An antibody aimed at this site on an Hpt domain-containing protein from Calditrichota faced a mixed chemical problem. The largely helical surface set leucines and a phenylalanine among acidic side chains, so greasy groups that shed water readily lay beside charges that are costly to bury. All structures and binding effects described here were computed, and none was measured.

Target sequence: MADKLLDYNDALERLGGDEEFLNELLEELLGQVDENLSQIEQALKSQDYENLKSLAHSLKGASANLNVTRMATHFMELEKRGSEHNIAGADDLLQRVKTDRDELAAFLQRN

Starting antibody Fv: VH: QVQLVQSGAEVKKPGSSVKVSCKASGGSIYYVAVHWVRQAPGQGLEWIGRILLFLGLINYNQKFKGRATITADKSTSTAYMELSSLRSEDTAVYYCARDQRRNRDVFKYWGQGTLVTVSS VL: QIQLTQSPSSLSASVGDRVTITCSASSSVKYIYWYQQKPGKAPKAWIYYTSNLQSGVPSRFSGSGSGTDYTLTISSLQPEDFATYYCQQTDKFPWTFGGGTKVEIK

Here is the predicted structure of the unmutated complex.
């Protein structure tokens, strides 16, 4: 069973059925991911663990609040690498976030 | 009836800090972005940054990164902007503004402005 | 960062004149927003998404443009239109404003 990126209907219910508002917040999340992906990549390359941890923590929280659960999990794992000062597997995690970002963008284009 | 009421004018010395408050009435600041914009005397508008509490997201104009700190308190519907290491060129009217939820990126509601004067 | 250049920086015109203000972006943007500011007052949202008038804005105002070139037009200038007008972009942080166009009534 493939991991679900986003539980849209549950997020919509929590926002009182306001679909336009939810879509605006998802667009905001997408923009924040785009603004910060290069910084996360740079933090990995330079082993800037504090910046990696801080950026991943923020995006994990935002993703989780909108039920973008798969992306939140990947940011949580990146945050963990920052906290543990250990970049093992972080390039793969970054690629998974990029995949999540592309899937979210495709979802928002359809509606 | 959204209203944004800011704290009063301040006179500061170079090297000090200022913290301007922005209290919202008639609506929550939790689901909307609160922005900070300044205007030096006789000059144009300059975006400082914003906070979106619901998502825990804060964005700064790089010009102010390291000096500006934007926070907000959901329970009091109050946003704050603190600017440190003040210089004379920081003399400006500081505005808070919030978007209209359906028309994001439009600063529909503005505070009255807070004059911060930095002089030796 | 995206620089917005407004032209002219100031103008004087008579009541009834057609006034056009331009806003040129250093790179393409999706939308331009316009604000009106009178002396001693906070700016007011005026036009959003390039061409949509905010509630209460008179129909003599219009906005148009795409890409890098945008305009605000007043079809028949009235005394209450004395103000400074600012354009704004929100495509890329930092969000930026144009330098303003001061409109004076002769």
């Amino acid at each position: 069973m493939a991991d679900k990126l986003l539980d849209y209907n549950d997020a919509l219910e929590r926002l009182g059925g306001d679909e336009e508002f939810l879509n605006e917040l998802l667009e905001e999340l997408l923009g924040q991911v785009d603004e910060n992906l290069s910084q996360i990549e740079q933090a990995l390359k330079s082993q800037d663990y504090e910046n990696l941890k801080s950026l991943a923590h923020s995006l994990k929280g935002a993703s989780a609040n909108l039920n973008v659960t798969r992306m939140a999990t990947h940011f949580m794992e990146l945050e963990k690498r920052g906290s543990e000062h250990n970049i093992a597997g972080a390039d793969d995690l970054l690629q998974r976030v990029k995949t999540d970002r592309d899937e979210l963008a495709a979802f928002l284009q359809r509606n | 009836q959204v209203q944004l009421v800011q704290s009063g004018a301040e006179v500061k010395k170079p090297g000090s800090s200022v913290k301007v408050s922005c209290k919202a009435s008639g609506g929550s600041i939790y689901y909307v972005a609160v922005h900070w914009v300044r205007q030096a005397p006789g000059q144009g508008l300059e975006w400082i940054g914003r906070i979106l509490l619901f998502l825990g997201l804060i964005n700064y104009n790089q010009k102010f990164k390291g000096r500006a700190t934007i926070t907000a308190d959901k329970s009091t519907s109050t946003a704050y902007m603190e600017l440190s290491s003040l210089r004379s060129e920081d003399t400006a009217v500081y505005y808070c503004a919030r978007d209209q939820r359906r028309n994001r990126d439009v600063f529909k509601y503005w505070g009255q402005g807070t004059l911060v004067t930095v002089s030796s | 960062q995206i620089q917005l250049t407004q032209s002219p920086s100031s103008l004087s015109a008579s009541v009834g004149d057609r006034v056009t203000i331009t806003c040129s972006a250093s790179s393409s943007v999706k939308y331009i927003y316009w604000y009106q500011q009178k002396p001693g007052k906070a700016p007011k949202a005026w036009i959003y998404y390039t061409s949509n008038l905010q509630s209460g804005v008179p129909s003599r105002f219009s906005g148009s443009g795409s890409g890098t070139d945008y305009t605000l037009t007043i079809s028949s200038l009235q005394p209450e239109d004395f103000a400074t007008y600012y354009c704004q972009q929100t495509d890329k942080f930092p969000w930026t404003f144009g330098g303003g166009t001061k409109v004076e009534i002769k």

Residues were numbered sequentially along each chain, without an antibody numbering scheme.

## Variant 1: heavy-chain Y31F/L57G

The heavy-chain pair Y31F/L57G scored far below the starting design. Tyr31 in CDR-H1 had rested against target Leu15 and Phe21, while Leu57 in CDR-H2 had covered target Gln32 and Ala62. One swap removed a hydroxyl and the other a whole side chain. The variant could not be placed reliably on the target, and neither swap could be blamed alone.

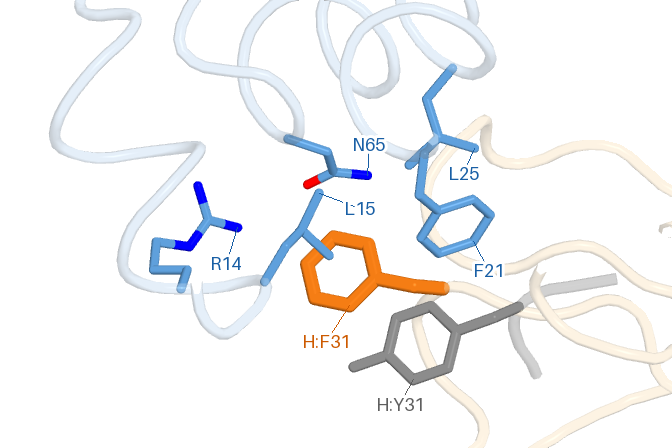
Heavy-chain Y31F, with the old side chain in gray, the new one in orange and target residues including Leu15 and Phe21 in blue. These views use one predicted model apiece and draw its polar contacts as dashes; the description keeps to bonds found in a majority of the models.

## Variant 2: heavy-chain R50L

Heavy-chain R50L was predicted to diminish binding sharply. Arg50 in CDR-H2 had formed a salt bridge with target Glu28, which a short, uncharged leucine could not reproduce. That loss was the likely cause, although no dependable model of the new complex emerged.

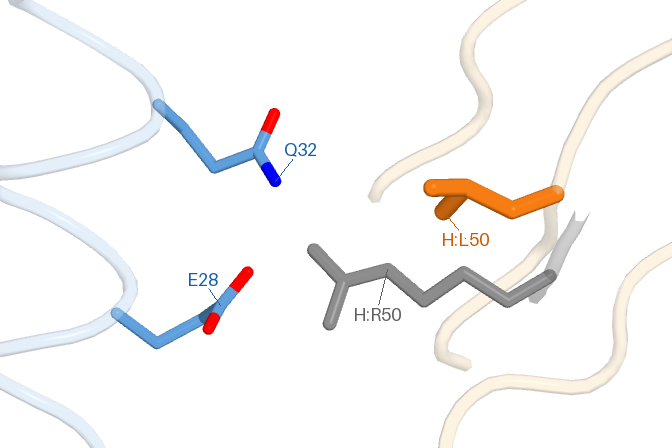
Heavy-chain R50L beside target Glu28 and Gln32.

## Variant 3: heavy-chain R104L/D105K

Heavy-chain R104L/D105K, in CDR-H3, scored above the start and became the best design so far. Arg104 had leaned on target Glu24 without forming a salt bridge. Leu104 kept that contact and added a backbone hydrogen bond to the same residue, while heavy-chain Arg102 gained contact with target Phe21. Neither Asp105 nor Lys105 touched the target steadily, though the charge reversal may have suited the acidic surface from a distance. The credit could not be divided, and both swaps were carried forward.

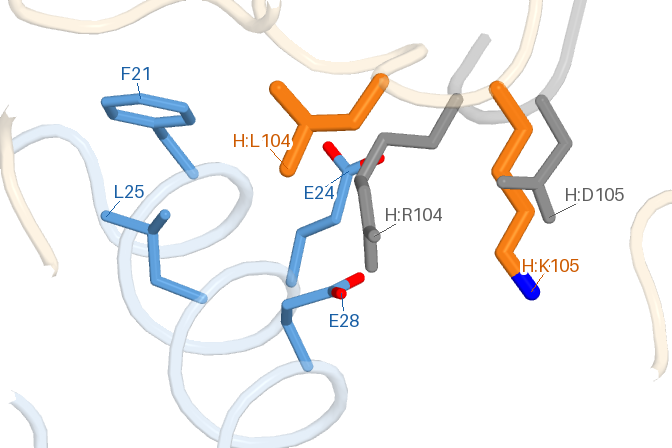
Heavy-chain R104L/D105K with target Phe21, Glu24, Leu25 and Glu28.

## Variant 4: heavy-chain F54T

Heavy-chain F54T scored about level with the best design so far and was not kept. In CDR-H2, Phe54 had reached target Leu15, Leu25 and Leu66. Threonine retained only Leu25 of these, along with the backbone hydrogen bond to target Asn65. The ring's wider reach therefore appeared dispensable.

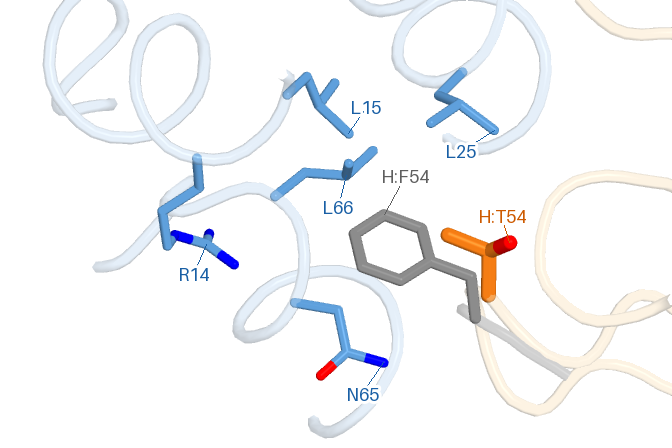
Heavy-chain F54T among target residues including Leu15, Leu25, Asn65 and Leu66.

## Variant 5: heavy-chain R50V

With heavy-chain R50V, the antibody scored far below the best design so far. Valine, like leucine, offered no charge to replace the salt bridge between Arg50 and target Glu28. The bound arrangement was again too uncertain for new contacts to be read.

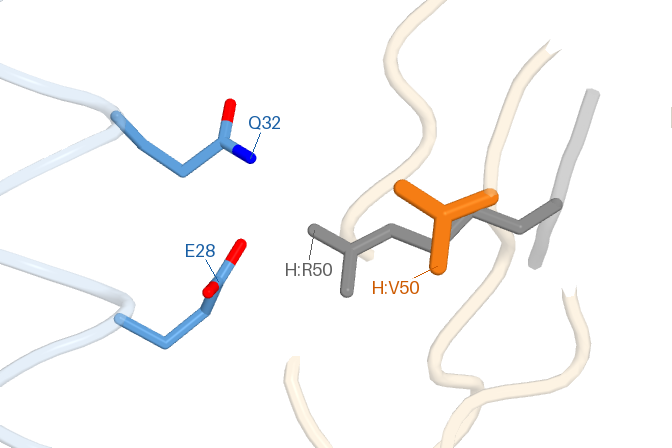
Heavy-chain R50V near target Glu28 and Gln32.

## Variant 6: light-chain F93D

Light-chain F93D left predicted binding essentially unchanged and was set aside. Phe93 in CDR-L3 had lain against target Glu35, and aspartate stayed there, bringing two negative charges close together. The contacts did not explain why this was tolerated, though water may have screened the repulsion.

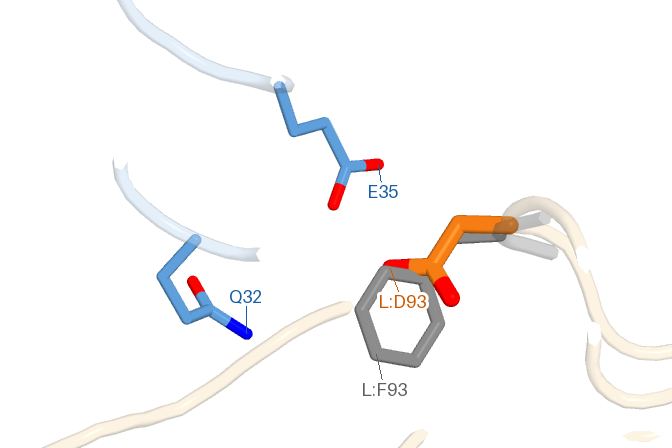
Light-chain F93D with target Gln32 and Glu35.

## Variant 7: heavy-chain G56A/R102Y

Heavy-chain G56A/R102Y roughly tied with the best design so far, and neither swap was adopted. In CDR-H2, Gly56 had grazed target Ser58, and alanine only brushed Ser58 and Asn65. In CDR-H3, Tyr102 traded arginine's salt bridge to target Asp18 for a hydrogen bond. It also lay against target Asp18, Glu20 and Phe21 and made a backbone hydrogen bond to Glu24. This broader contact may have offset the lost charge, but the accompanying alanine left that uncertain.

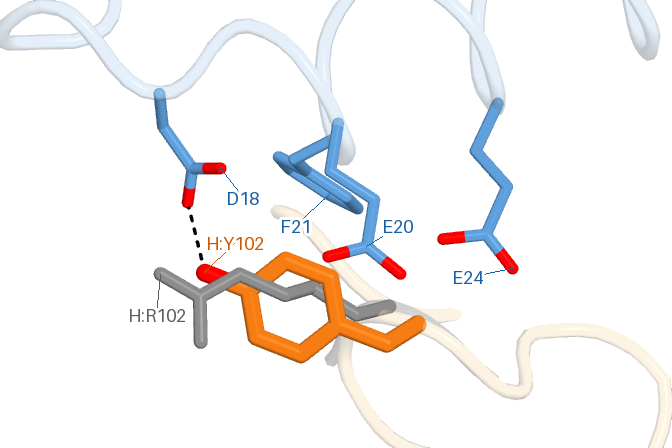
Heavy-chain R102Y alongside target Asp18, Glu20, Phe21 and Glu24.

## Variant 8: heavy-chain R50M/L104R

Together, the heavy-chain swaps R50M/L104R were predicted to diminish binding greatly. Methionine could not supply the salt bridge to target Glu28, and arginine returned where leucine had engaged target Glu24. No trustworthy complex was obtained. The earlier swaps of Arg50 made its loss the main suspect, although the reversion could have contributed.

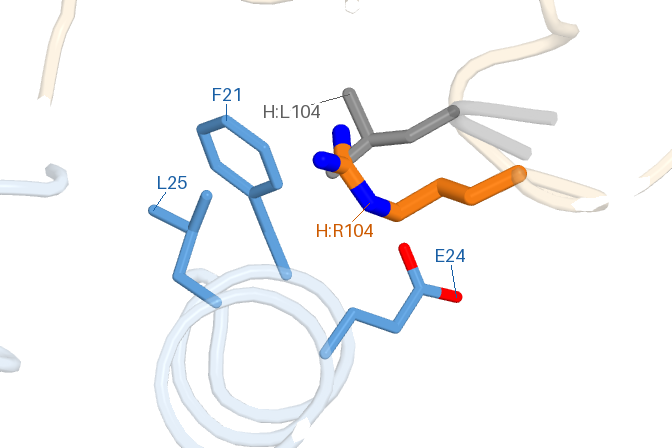
Heavy-chain L104R with target Phe21, Glu24 and Leu25.

## Variant 9: heavy-chain L104M

Heavy-chain L104M made no clear difference to predicted binding, so leucine stayed. Methionine preserved the packing and backbone hydrogen bond at target Glu24 and extended to Phe21 and Leu25. Meanwhile, heavy-chain Arg102 lost its contact with target Phe21. Either nonpolar side chain seemed adequate, and the longer reach brought no net gain.

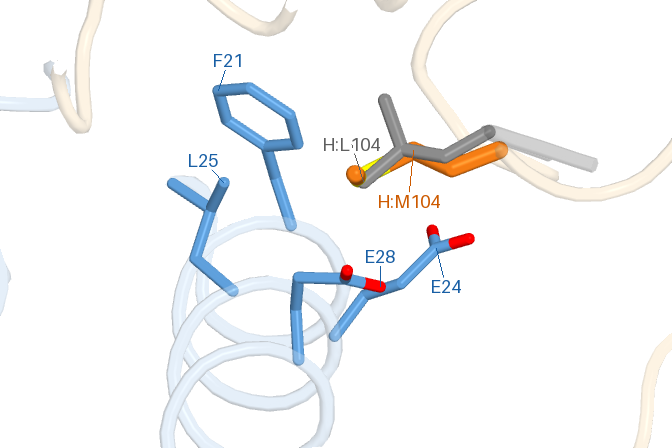
Heavy-chain L104M beside target Phe21, Glu24, Leu25 and Glu28.

## Variant 10: heavy-chain L104N

Heavy-chain L104N scored below the best design so far. Asparagine made only glancing contact with target Glu24 and lost the backbone hydrogen bond, and heavy-chain Arg102 again left target Phe21. Because asparagine is close to leucine in size, the result suggested that nonpolar character helped seat this part of CDR-H3.

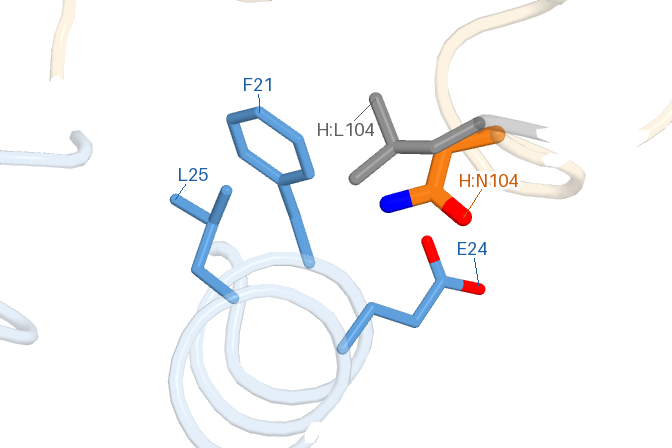
Heavy-chain L104N near target Phe21, Glu24 and Leu25.

## Variant 11: heavy-chain F54I

Heavy-chain F54I was predicted to boost binding and joined R104L/D105K in the best design so far. Like threonine, isoleucine gave up target Leu15 and Leu66 while keeping Leu25 and the backbone hydrogen bond to Asn65. Heavy-chain Arg102 also lost contact with target Phe21, so the contacts alone did not explain the gain. A compact, branched side chain may have fitted better than the ring, with isoleucine matching the greasy surface better than polar threonine.

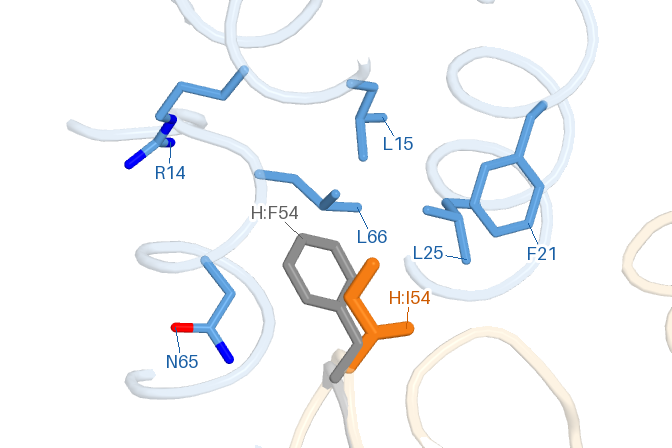
Heavy-chain F54I amid target residues including Leu15, Leu25, Asn65 and Leu66.

## Variant 12: heavy-chain R102Q

The heavy-chain R102Q variant scored below the updated best design so far. In that design, Arg102 formed salt bridges with both target Asp18 and Glu20. Glutamine hydrogen-bonded to Asp18, touched Glu20 and Phe21, and added a backbone hydrogen bond to Glu24 on the target. These neutral contacts apparently fell short of replacing the charge pairs.

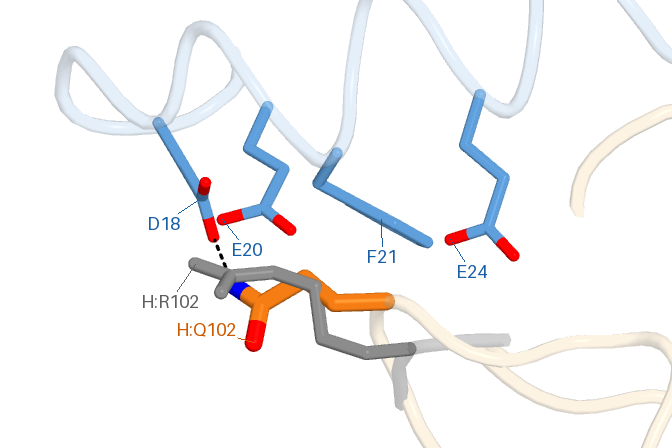
Heavy-chain R102Q with target Asp18, Glu20, Phe21 and Glu24.

## Variant 13: heavy-chain L55S

Predicted binding diminished with heavy-chain L55S. Leu55 in CDR-H2 had nestled against target Leu25 and Leu66, whereas serine merely skimmed Gly61, Ala62 and Asn65. Heavy-chain Tyr31, Leu57 and Arg102 picked up contacts with target Leu15, Ser58 and Phe21, respectively, but these seemed not to make up for the lost hydrophobic packing.

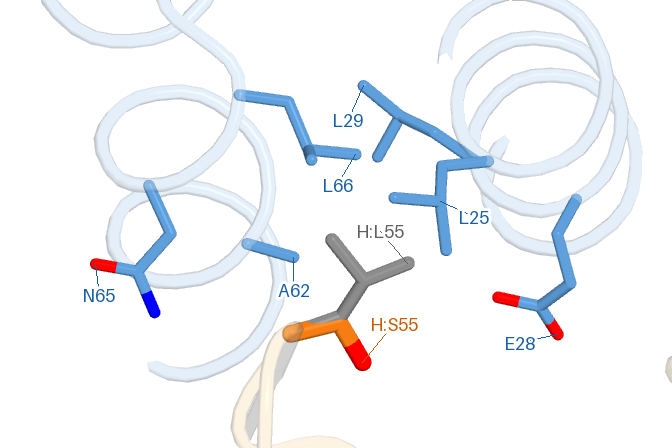
Heavy-chain L55S near target residues including Leu25, Ala62, Asn65 and Leu66.

## Variant 14: heavy-chain R102A

Heavy-chain R102A was predicted to diminish binding. Alanine still touched target Glu20 and made a backbone hydrogen bond to Glu24, and heavy-chain Arg101 gained a hydrogen bond to the backbone of target Leu15. As with glutamine, however, the salt bridges were gone. The position seemed to need a positive charge, or perhaps a surface as broad as tyrosine's.

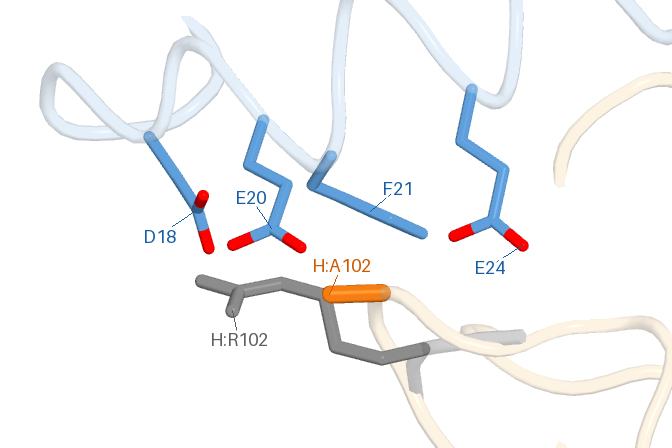
Heavy-chain R102A beside target Asp18, Glu20, Phe21 and Glu24.

## Variant 15: heavy-chain R50Y

Heavy-chain R50Y scored far below the best design so far. Tyrosine formed hydrogen bonds to target Glu28 and Gln32 in place of arginine's salt bridge, and heavy-chain Arg102 regained target Phe21. Even a polar replacement that reached the glutamate was insufficient, which pointed to charge as the important property.

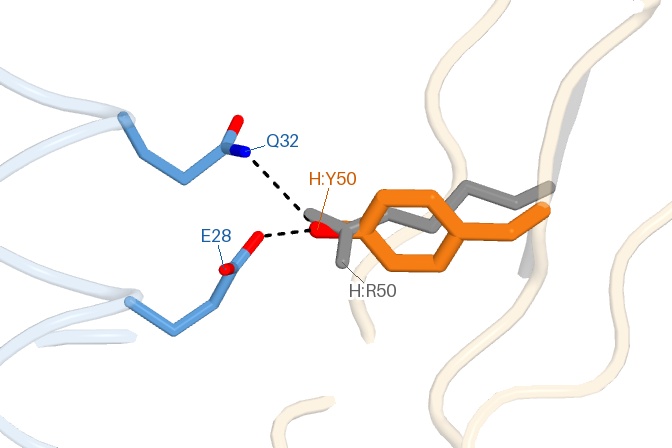
Heavy-chain R50Y with target Glu28 and Gln32.

## Variant 16: heavy-chain D99S

Heavy-chain D99S scored above the best design so far and was kept. Neither residue at this CDR-H3 position made steady contact with the target. Elsewhere, heavy-chain Leu52 settled against target Glu28, and heavy-chain Arg101 hydrogen-bonded to the backbone of target Leu15. The effect was presumably indirect, through a shift in the loop or reduced repulsion from the acidic surface.

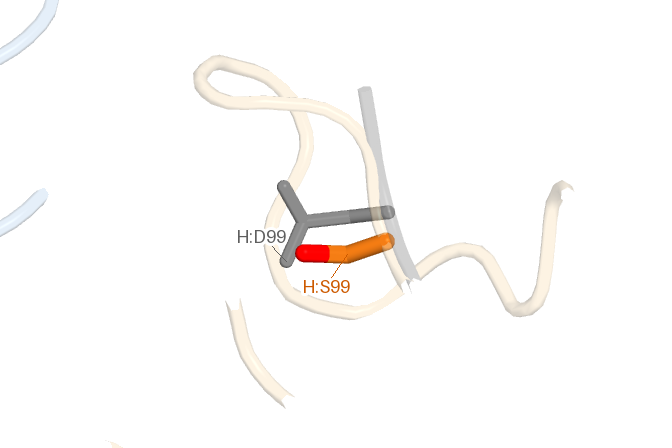
Heavy-chain D99S, with no target residue near enough to be drawn.

## The best design and what the target favored

The best design overall carried heavy-chain F54I/D99S/R104L/D105K. It scored far above the start, and its interface was predicted with confidence.

Final antibody Fv: VH: QVQLVQSGAEVKKPGSSVKVSCKASGGSIYYVAVHWVRQAPGQGLEWIGRILLILGLINYNQKFKGRATITADKSTSTAYMELSSLRSEDTAVYYCARSQRRNLKVFKYWGQGTLVTVSS VL: QIQLTQSPSSLSASVGDRVTITCSASSSVKYIYWYQQKPGKAPKAWIYYTSNLQSGVPSRFSGSGSGTDYTLTISSLQPEDFATYYCQQTDKFPWTFGGGTKVEIK

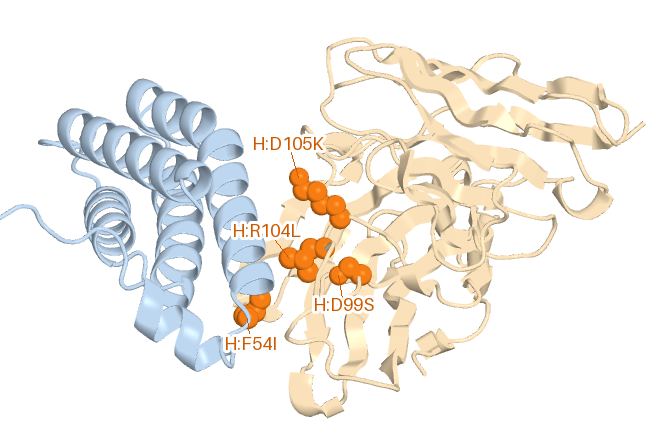
The whole final complex, with the target in pale blue, the antibody in pale orange and side chains that differ from the start as orange spheres.

The predictions favored positive charges paired with the target's acids. Foremost was heavy-chain Arg50 opposite target Glu28, since every variant lacking it fell far behind. Heavy-chain Arg102, facing target Asp18 and Glu20, was preferred over glutamine or alanine, although tyrosine was tolerated alongside G56A. Heavy-chain Arg101 also bridged to target Asp18, and heavy-chain Asn59 hydrogen-bonded to target Gln32, but neither was varied.

Between these charges, the models favored nonpolar heavy-chain residues: isoleucine at 54 against target Leu25, leucine at 55 against target Leu25 and Leu66, and leucine or methionine at 104 against target Phe21 and Glu24. Serine was preferred to aspartate at heavy-chain 99, outside the contact surface, while light-chain 93 accepted even an acid. The changes to avoid, by these predictions, were replacing heavy-chain Arg50, placing small polar residues at heavy-chain 55 or 104, and combining heavy-chain Y31F with L57G.